Interviewer: A tryptophan sits on a helix of our target, a nucleotidyltransferase domain-containing protein from Halobacillus, with a phenylalanine and a leucine close by.

The target sequence is MIPISIIEQITIIADNFSTIDRILLFGSRAYGDHQEDSDIDLAVIAPRMQQFEWLDFSDEIEDKVETLLSIDLIKWEGAPETLQQEINNCYQIVYSRN

The starting nanobody is QVQLQESGGGLVEAGGSLRLSCLGSGLTSSLYATGWFRQAPGKEREFVASIDFIVDTRNYADSVKGRFTISRDNAKNTVYLQMSSLKPEDTAVYYCAGVGKGGEVVWGQGTQVTVSS

The predicted pose of the binder on its target:
């Protein structure tokens, strides 16, 4: 689980990138066995996103999300199959484009 | 591990040219793209240019199109930003960033560019 204020900030940023389909929370915060200072692990599903858009999105998350927690981004389409399976077994949806 | 180091910044007259270099070290074959960002005092860091190593495409911010050119020398593990027709508003710290297959991003420490009028 992550604070609602962080979800709101991520949503504002993600809305500016039409190529983002979904953002999934995974790792200890999705399982619920995290500590207060645990990283926020996010998988971004964006099959049409080009590398310059990814760089720009990554920069905006780092720059504009107000938190002391580390936000670790991965691109779903570039993740190893074993990690994709792990995420599919336990995730929470943070952002979904309609 | 990948590390990036910028160089080539300095003081240049308006209308002049500079060439920035982004030298990669470590496991640079793991990078899928490299980009340039800049940050002027009191402003947010903004995208300047990028080169995708897989499909060999280049992208530019509207403010630099036609004046800046990004290029790569794969043998030297170096990405260049050729800047021409420089304006005082191009004054900033320029950072290079690399992105790997899984989306991991690594940043350089930056190089100062100052354009005098």
């Amino acid at each position: 689980m992550i604070p609602i204020s962080i979800i709101e900030q991520i949503t504002i940023i993600a809305d500016n990138f039409s190529t983002i389909d979904r953002i999934l929370l995974f790792g200890s915060r999705a399982y619920g066995d995290h500590q207060e200072d645990s990283d926020i692990d996010l998988a971004v599903i964006a099959p049409r996103m080009q590398q310059f858009e990814w760089l720009d999105f990554s920069d905006e998350i780092e720059d504009k999300v107000e938190t002391l927690l580390s936000i670790d981004l991965i691109k779903w389409e570039g993740a190893p199959e074993t990690l994709q399976q792990e995420i599919n077994n336990c995730y929470q949806i943070v952002y979904s484009r309609n | 591990q990948v590390q990036l180091q910028e160089s080539g910044g300095g003081l240049v007259e308006a209308g002049g040219s500079l060439r920035l270099s982004c030298l990669g070290s470590g496991l640079t074959s793991s990078l899928y793209a490299t980009g340039w960002f800049r940050q002027a005092p009191g402003k947010e860091r903004e995208f300047v240019a990028s080169i995708d190593f897989i499909v060999d495409t280049r992208n530019y911010a509207d403010s630099v199109k036609g004046r800046f050119t990004i290029s790569r020398d794969n043998a030297k593990n170096t990405v260049y930003l050729q800047m021409s027709s420089l304006k005082p508003e191009d004054t900033a710290v320029y950072y290079c960033a690399g992105v790997g297959k899984g989306g991991e991003v690594v940043w350089g420490q930056g190089t100062q560019v100052t354009v005098s009028s």

How do they meet?

Designer: The binder's CDR3 reaches that tryptophan, target W54, and its neighbour L55, while the framework covers target F52 and the acidic D59 and E62. Numbering runs sequentially along each chain, without antibody conventions. Every structure and change in binding here is computed, not measured.

Interviewer: Take each design against the incumbent, the best so far. Binder N59, in the framework, rests against target F52. Is N to Y at position 59 bad news for binding?

Designer: Yes, the prediction is bad news. No reliable pose emerges; a second ring may crowd the phenylalanine.

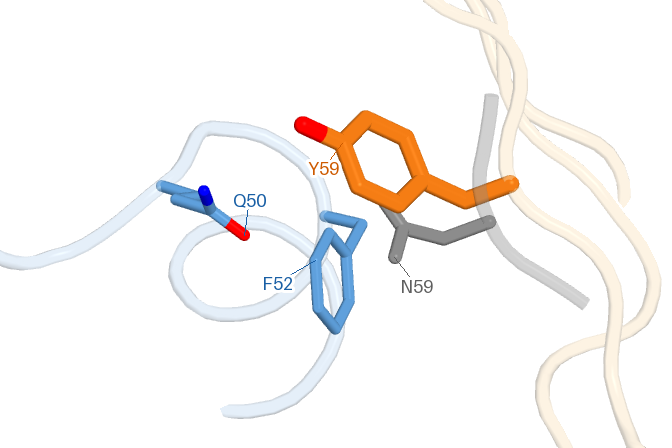
N to Y at position 59, with the old side chain gray, the new one orange, and target Q50 and F52 blue. Each close-up shows one of several predicted models, with close polar atoms joined by dashes; some don't hold up in repeat predictions, and the text doesn't count them.

Interviewer: Binder G35 in CDR1 grazes target L55, and binder S50 in CDR2 meets target F52. Does G to R at position 35, with S to H at position 50, enhance binding?

Designer: No, predicted binding is diminished, and the placement is uncertain. Both mutations add bulk, but neither can be blamed alone.

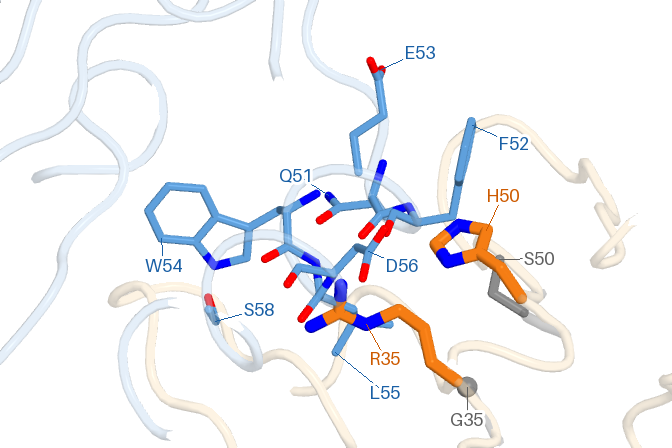
G to R at position 35 and S to H at position 50, overlaid on the earlier pose near target F52 and L55.

Interviewer: With only S to Y at position 50, beside target F52, how does the binder compare?

Designer: It is predicted to bind worse than the incumbent. Its pose is unresolved, perhaps because tyrosine needs more room than serine.

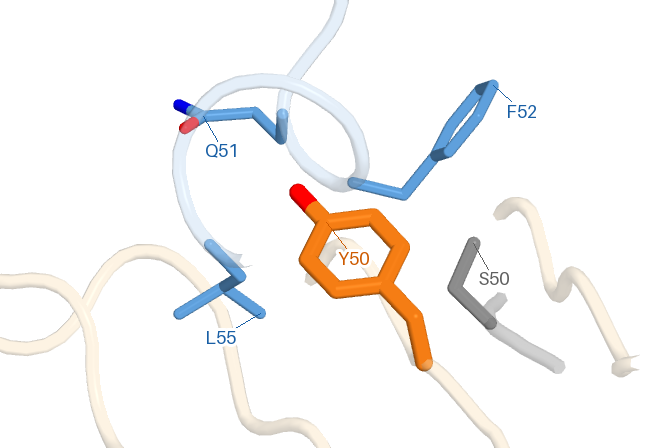
S to Y at position 50, near target Q51, F52 and L55.

Interviewer: Binder G100 in CDR3 has no steady target contact. Does G to F at position 100 retain, exceed or fall short of the incumbent's binding?

Designer: It falls short in the prediction, without a dependable pose. The loop may need glycine's flexibility.

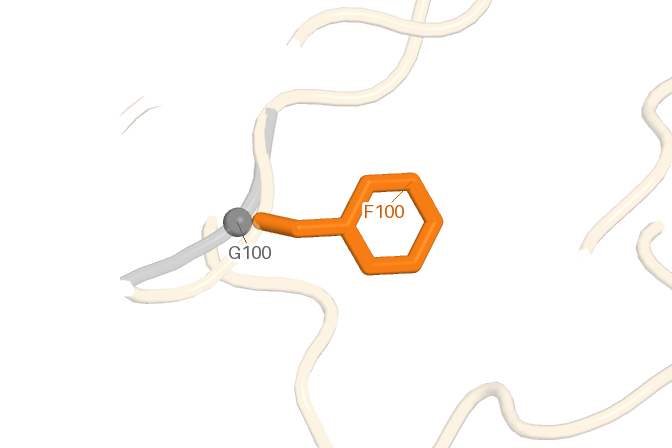
G to F at position 100, overlaid on the earlier pose, with no target residue close enough to draw.

Interviewer: Back at the serine touching target F52, does S to R at position 50 do anything?

Designer: Yes, it weakens predicted binding and leaves the placement unclear. As with tyrosine, crowding is plausible.

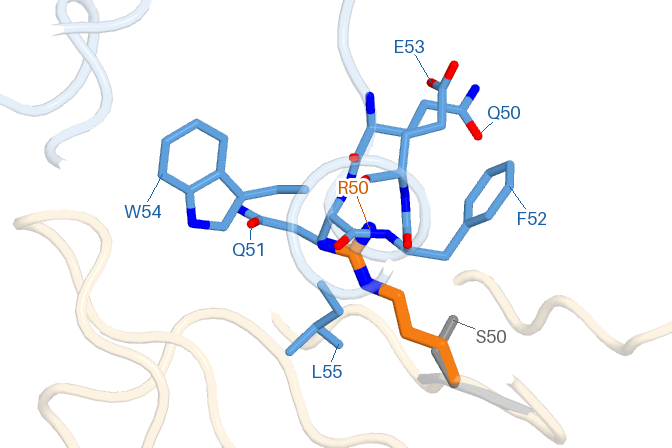
S to R at position 50, overlaid on the earlier pose near target Q51, F52 and L55.

Interviewer: Binder K101 in CDR3 lies against target G78. If I order K to H at position 101, should I expect better or worse binding?

Designer: Worse; computed binding drops. There is no trustworthy pose, though histidine may lack the reach lysine provides.

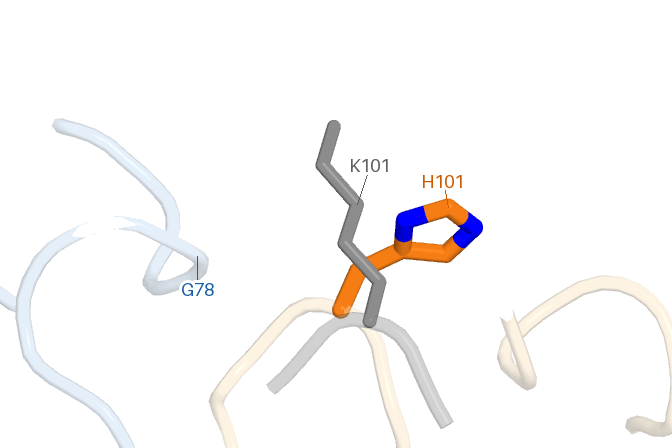
K to H at position 101, near target G78.

Interviewer: Binder Y32 in CDR1 only brushes target Q51. Is Y to N at position 32 bad news?

Designer: Yes, for predicted binding it is. The pose is uncertain, so contacts don't explain why.

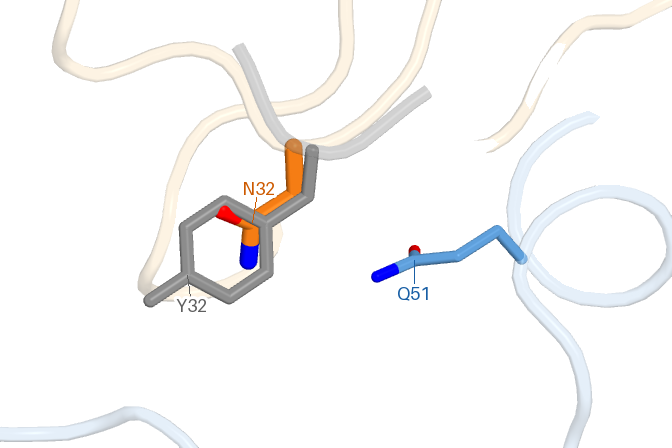
Y to N at position 32, near target Q51.

Interviewer: Binder V99 in CDR3 nestles among target Q51, W54 and L55. Is binding enhanced by V to E at position 99?

Designer: No, modelled binding is diminished, with no settled pose. Burying a charge beside tryptophan and leucine is probably costly.

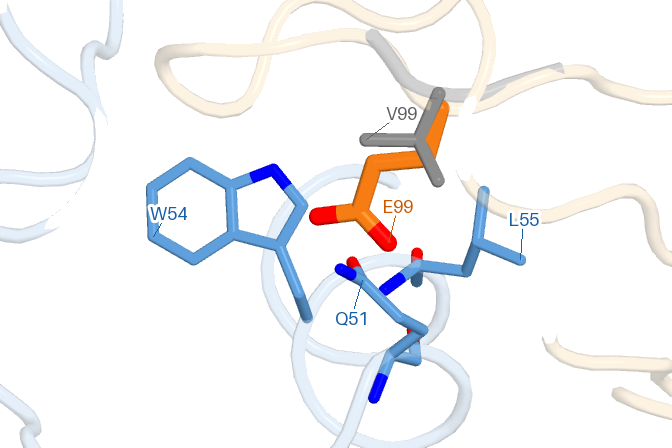
V to E at position 99, overlaid on the earlier pose near target Q51, W54 and L55.

Interviewer: Binder S50 touches target F52, and the backbone of binder G103 in CDR3 hydrogen-bonds to target W54. Following S to T at position 50 and G to D at position 103, how does binding compare?

Designer: It is predicted to be worse than the incumbent's, and the placement is doubtful. Threonine's branch or the loss of glycine could be responsible.

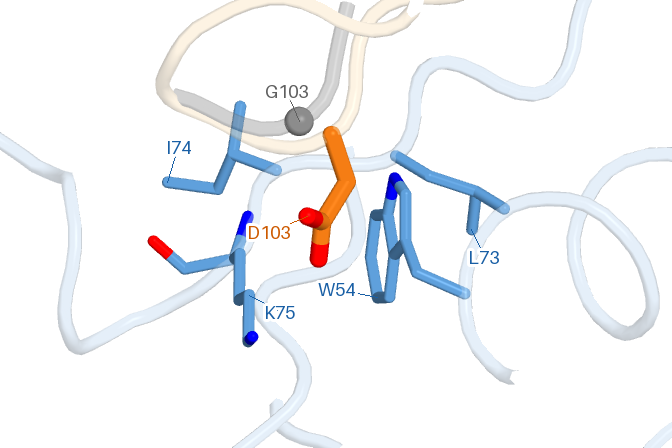
G to D at position 103, overlaid on the earlier pose near target W54, L73, I74 and K75.

Interviewer: Binder A97, at the base of CDR3, hardly reaches target L55. Does A to L at position 97 retain, exceed or fall short of the incumbent's binding?

Designer: It is expected to fall short. No clear pose results; leucine may not fit beneath the loop.

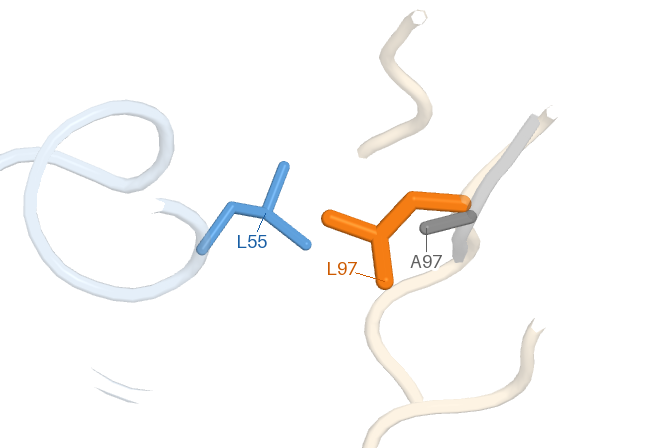
A to L at position 97, overlaid on the earlier pose near target L55.

Interviewer: Binder D52 in CDR2 leans on target Q51. Does D to N at position 52 affect binding at all?

Designer: Yes, it weakens computed binding, and the pose is unreliable. The shapes are similar, so the charge may matter.

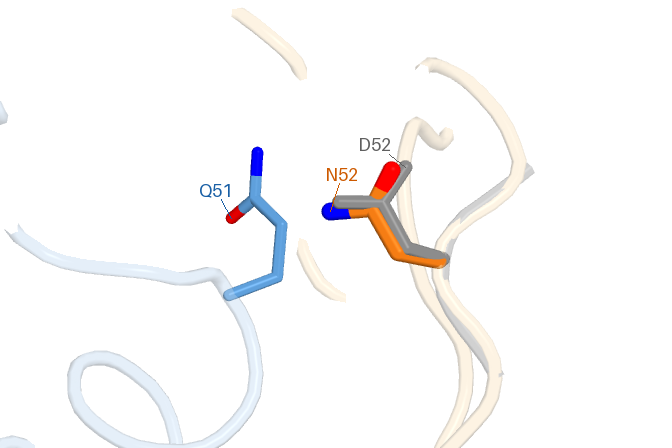
D to N at position 52, overlaid on the earlier pose near target Q51.

Interviewer: Binder V105 in CDR3 contacts target L55. Would ordering V to S at position 105 get me a better or worse binder?

Designer: Worse; predicted binding drops. The placement is uncertain, but small, polar serine would probably cover that leucine poorly.

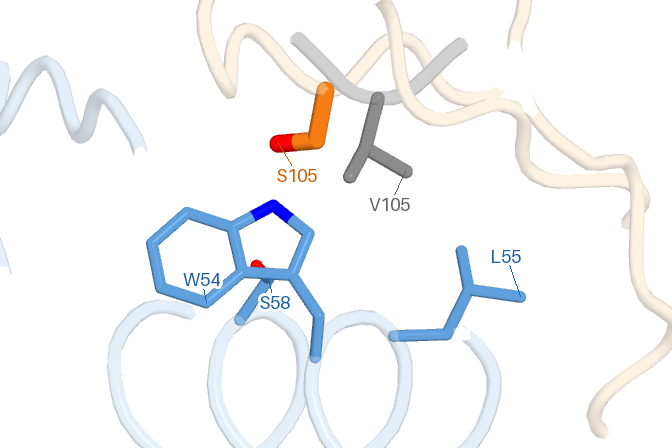
V to S at position 105, near target W54, L55 and S58.

Interviewer: Returning to the binder tyrosine that skims target Q51, is Y to T at position 32 bad news?

Designer: No, it's good news: predicted binding is far better, and this becomes the incumbent. Binder T32 hydrogen-bonds to target Q51, which likely explains the gain. Asparagine is also small and polar yet fares worse, so geometry probably matters.

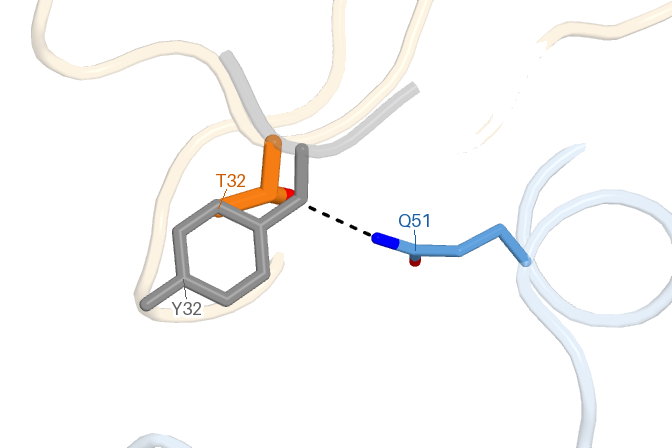
Y to T at position 32, near target Q51.

Interviewer: Binder N59 still meets target F52, and binder G103 bonds to target W54. Does adding N to Y at position 59 and G to V at position 103 enhance binding?

Designer: No, predicted binding is greatly diminished, with no convincing pose. The tyrosine is unfavorable alone in the starting design; valine may also strain the loop, but its share isn't isolated.

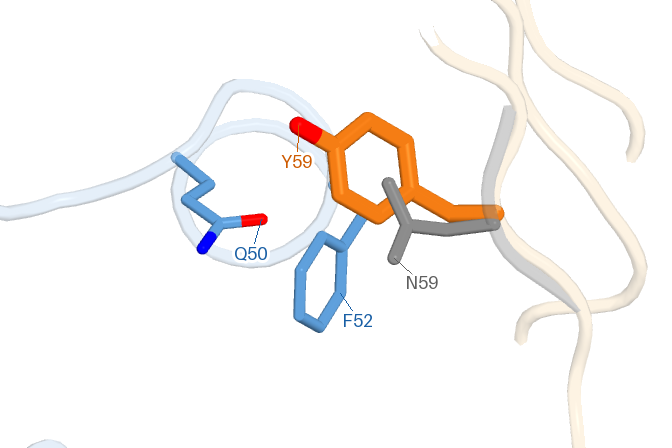
N to Y at position 59, overlaid on the earlier pose near target Q50 and F52.

Interviewer: Following T to E at position 32, replacing the threonine bonded to target Q51, how does the binder compare?

Designer: It is predicted to bind better and becomes the incumbent. Binder E32 keeps a hydrogen bond to target Q51, whose amide may favor a carboxylate partner. Elsewhere, binder K101 regains contact with target G78, while binder S50 loses touch with target F52, so a small shift may contribute.

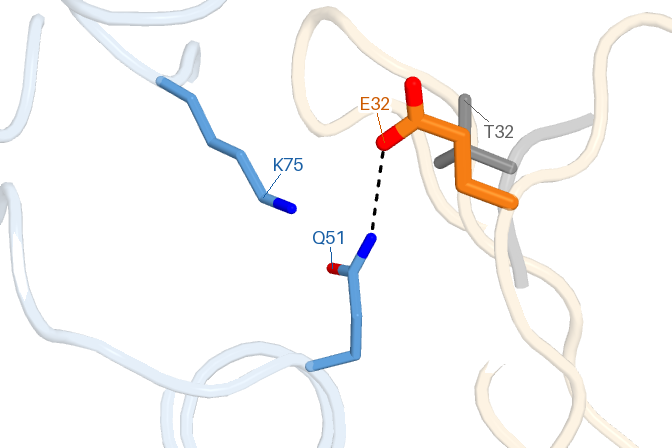
T to E at position 32, near target Q51 and K75.

Interviewer: G to Y at position 103 replaces the glycine whose backbone bonds to target W54. Does it retain, exceed or fall short of the incumbent's binding?

Designer: It falls far short in the prediction, with no dependable placement. Here the mutation stands alone, suggesting that this spot needs glycine's size or backbone freedom. The paired designs with aspartate and valine fit that reading.

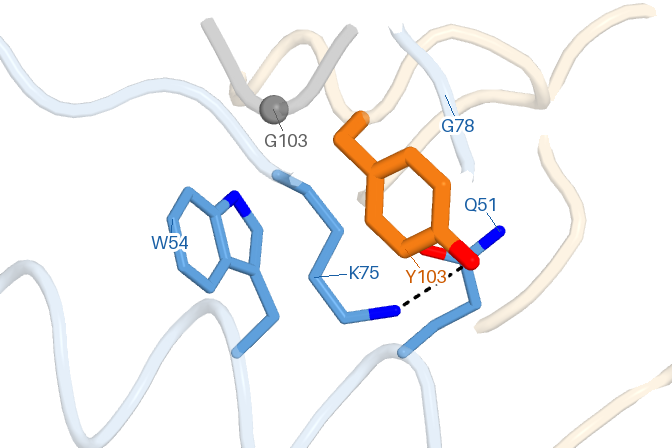
G to Y at position 103, near target Q51, W54, K75 and G78.

Interviewer: In CDR3, binder G102 hydrogen-bonds backbone to backbone with target K75, while binder E104 has no lasting contact. Do G to D at position 102 and E to K at position 104 do anything?

Designer: Yes, together they strengthen predicted binding, and both are kept. Binder D102 preserves the backbone bond and binder K104 settles against target I74, although binder V99 loses contact with target W54. Lysine's hydrocarbon stem may suit isoleucine, but neither mutation earns the credit alone.

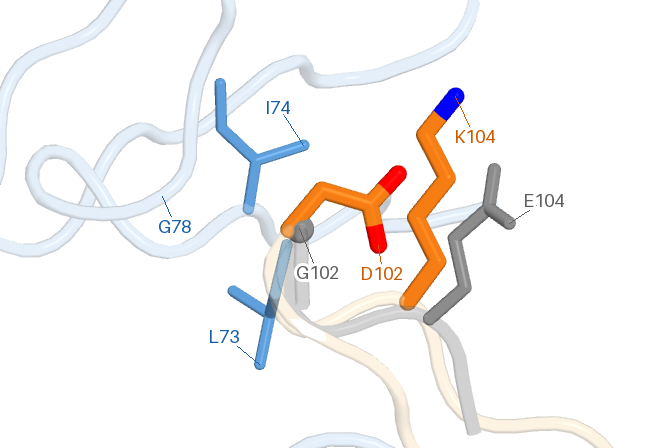
G to D at position 102 and E to K at position 104, near target L73, I74 and G78.

Interviewer: Which design is best overall?

Designer: The one carrying E32, D102 and K104. It is predicted to bind far better than the start, with a confidently modelled interface.

Its sequence is QVQLQESGGGLVEAGGSLRLSCLGSGLTSSLEATGWFRQAPGKEREFVASIDFIVDTRNYADSVKGRFTISRDNAKNTVYLQMSSLKPEDTAVYYCAGVGKDGKVVWGQGTQVTVSS

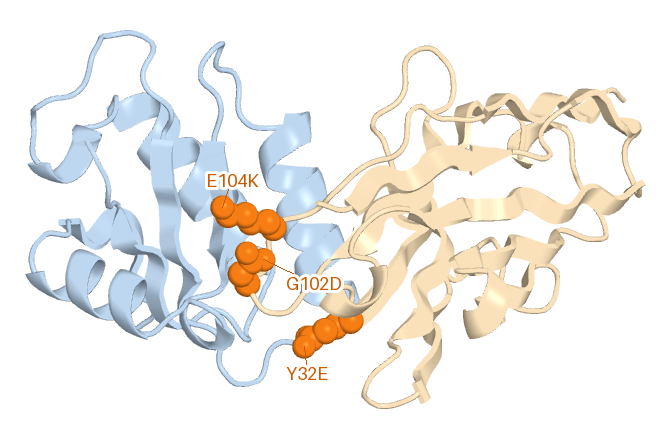
The final complex, with the target pale blue, the binder pale orange, and side chains that differ from the start as orange spheres.

Interviewer: What does this target want from a binder?

Designer: The predictions favor a hydrophobic centre with polar edges. Binder F37, V99 and V105 cover target L55, while binder F47 and N59 meet target F52. Binder R45 forms salt bridges with target D59 and E62, supported by binder W107, and binder E44 pairs with target K64. Binder positions 37, 44, 45, 47 and 107 are never varied, so their importance is inferred from contacts.

At target Q51, the predictions favor a hydrogen-bonding partner at binder position 32, glutamate ahead of threonine, with aspartate kept at binder position 52. In CDR3, they favor glycine at 100 and 103, lysine at 101, and D102 together with K104, preserving the backbone bonds to target W54 and K75.

They disfavor bulky replacements at binder positions 50, 59, 97, 100 and 103, asparagine at 32 or 52, and trading the valines at 99 and 105 for charged or polar side chains.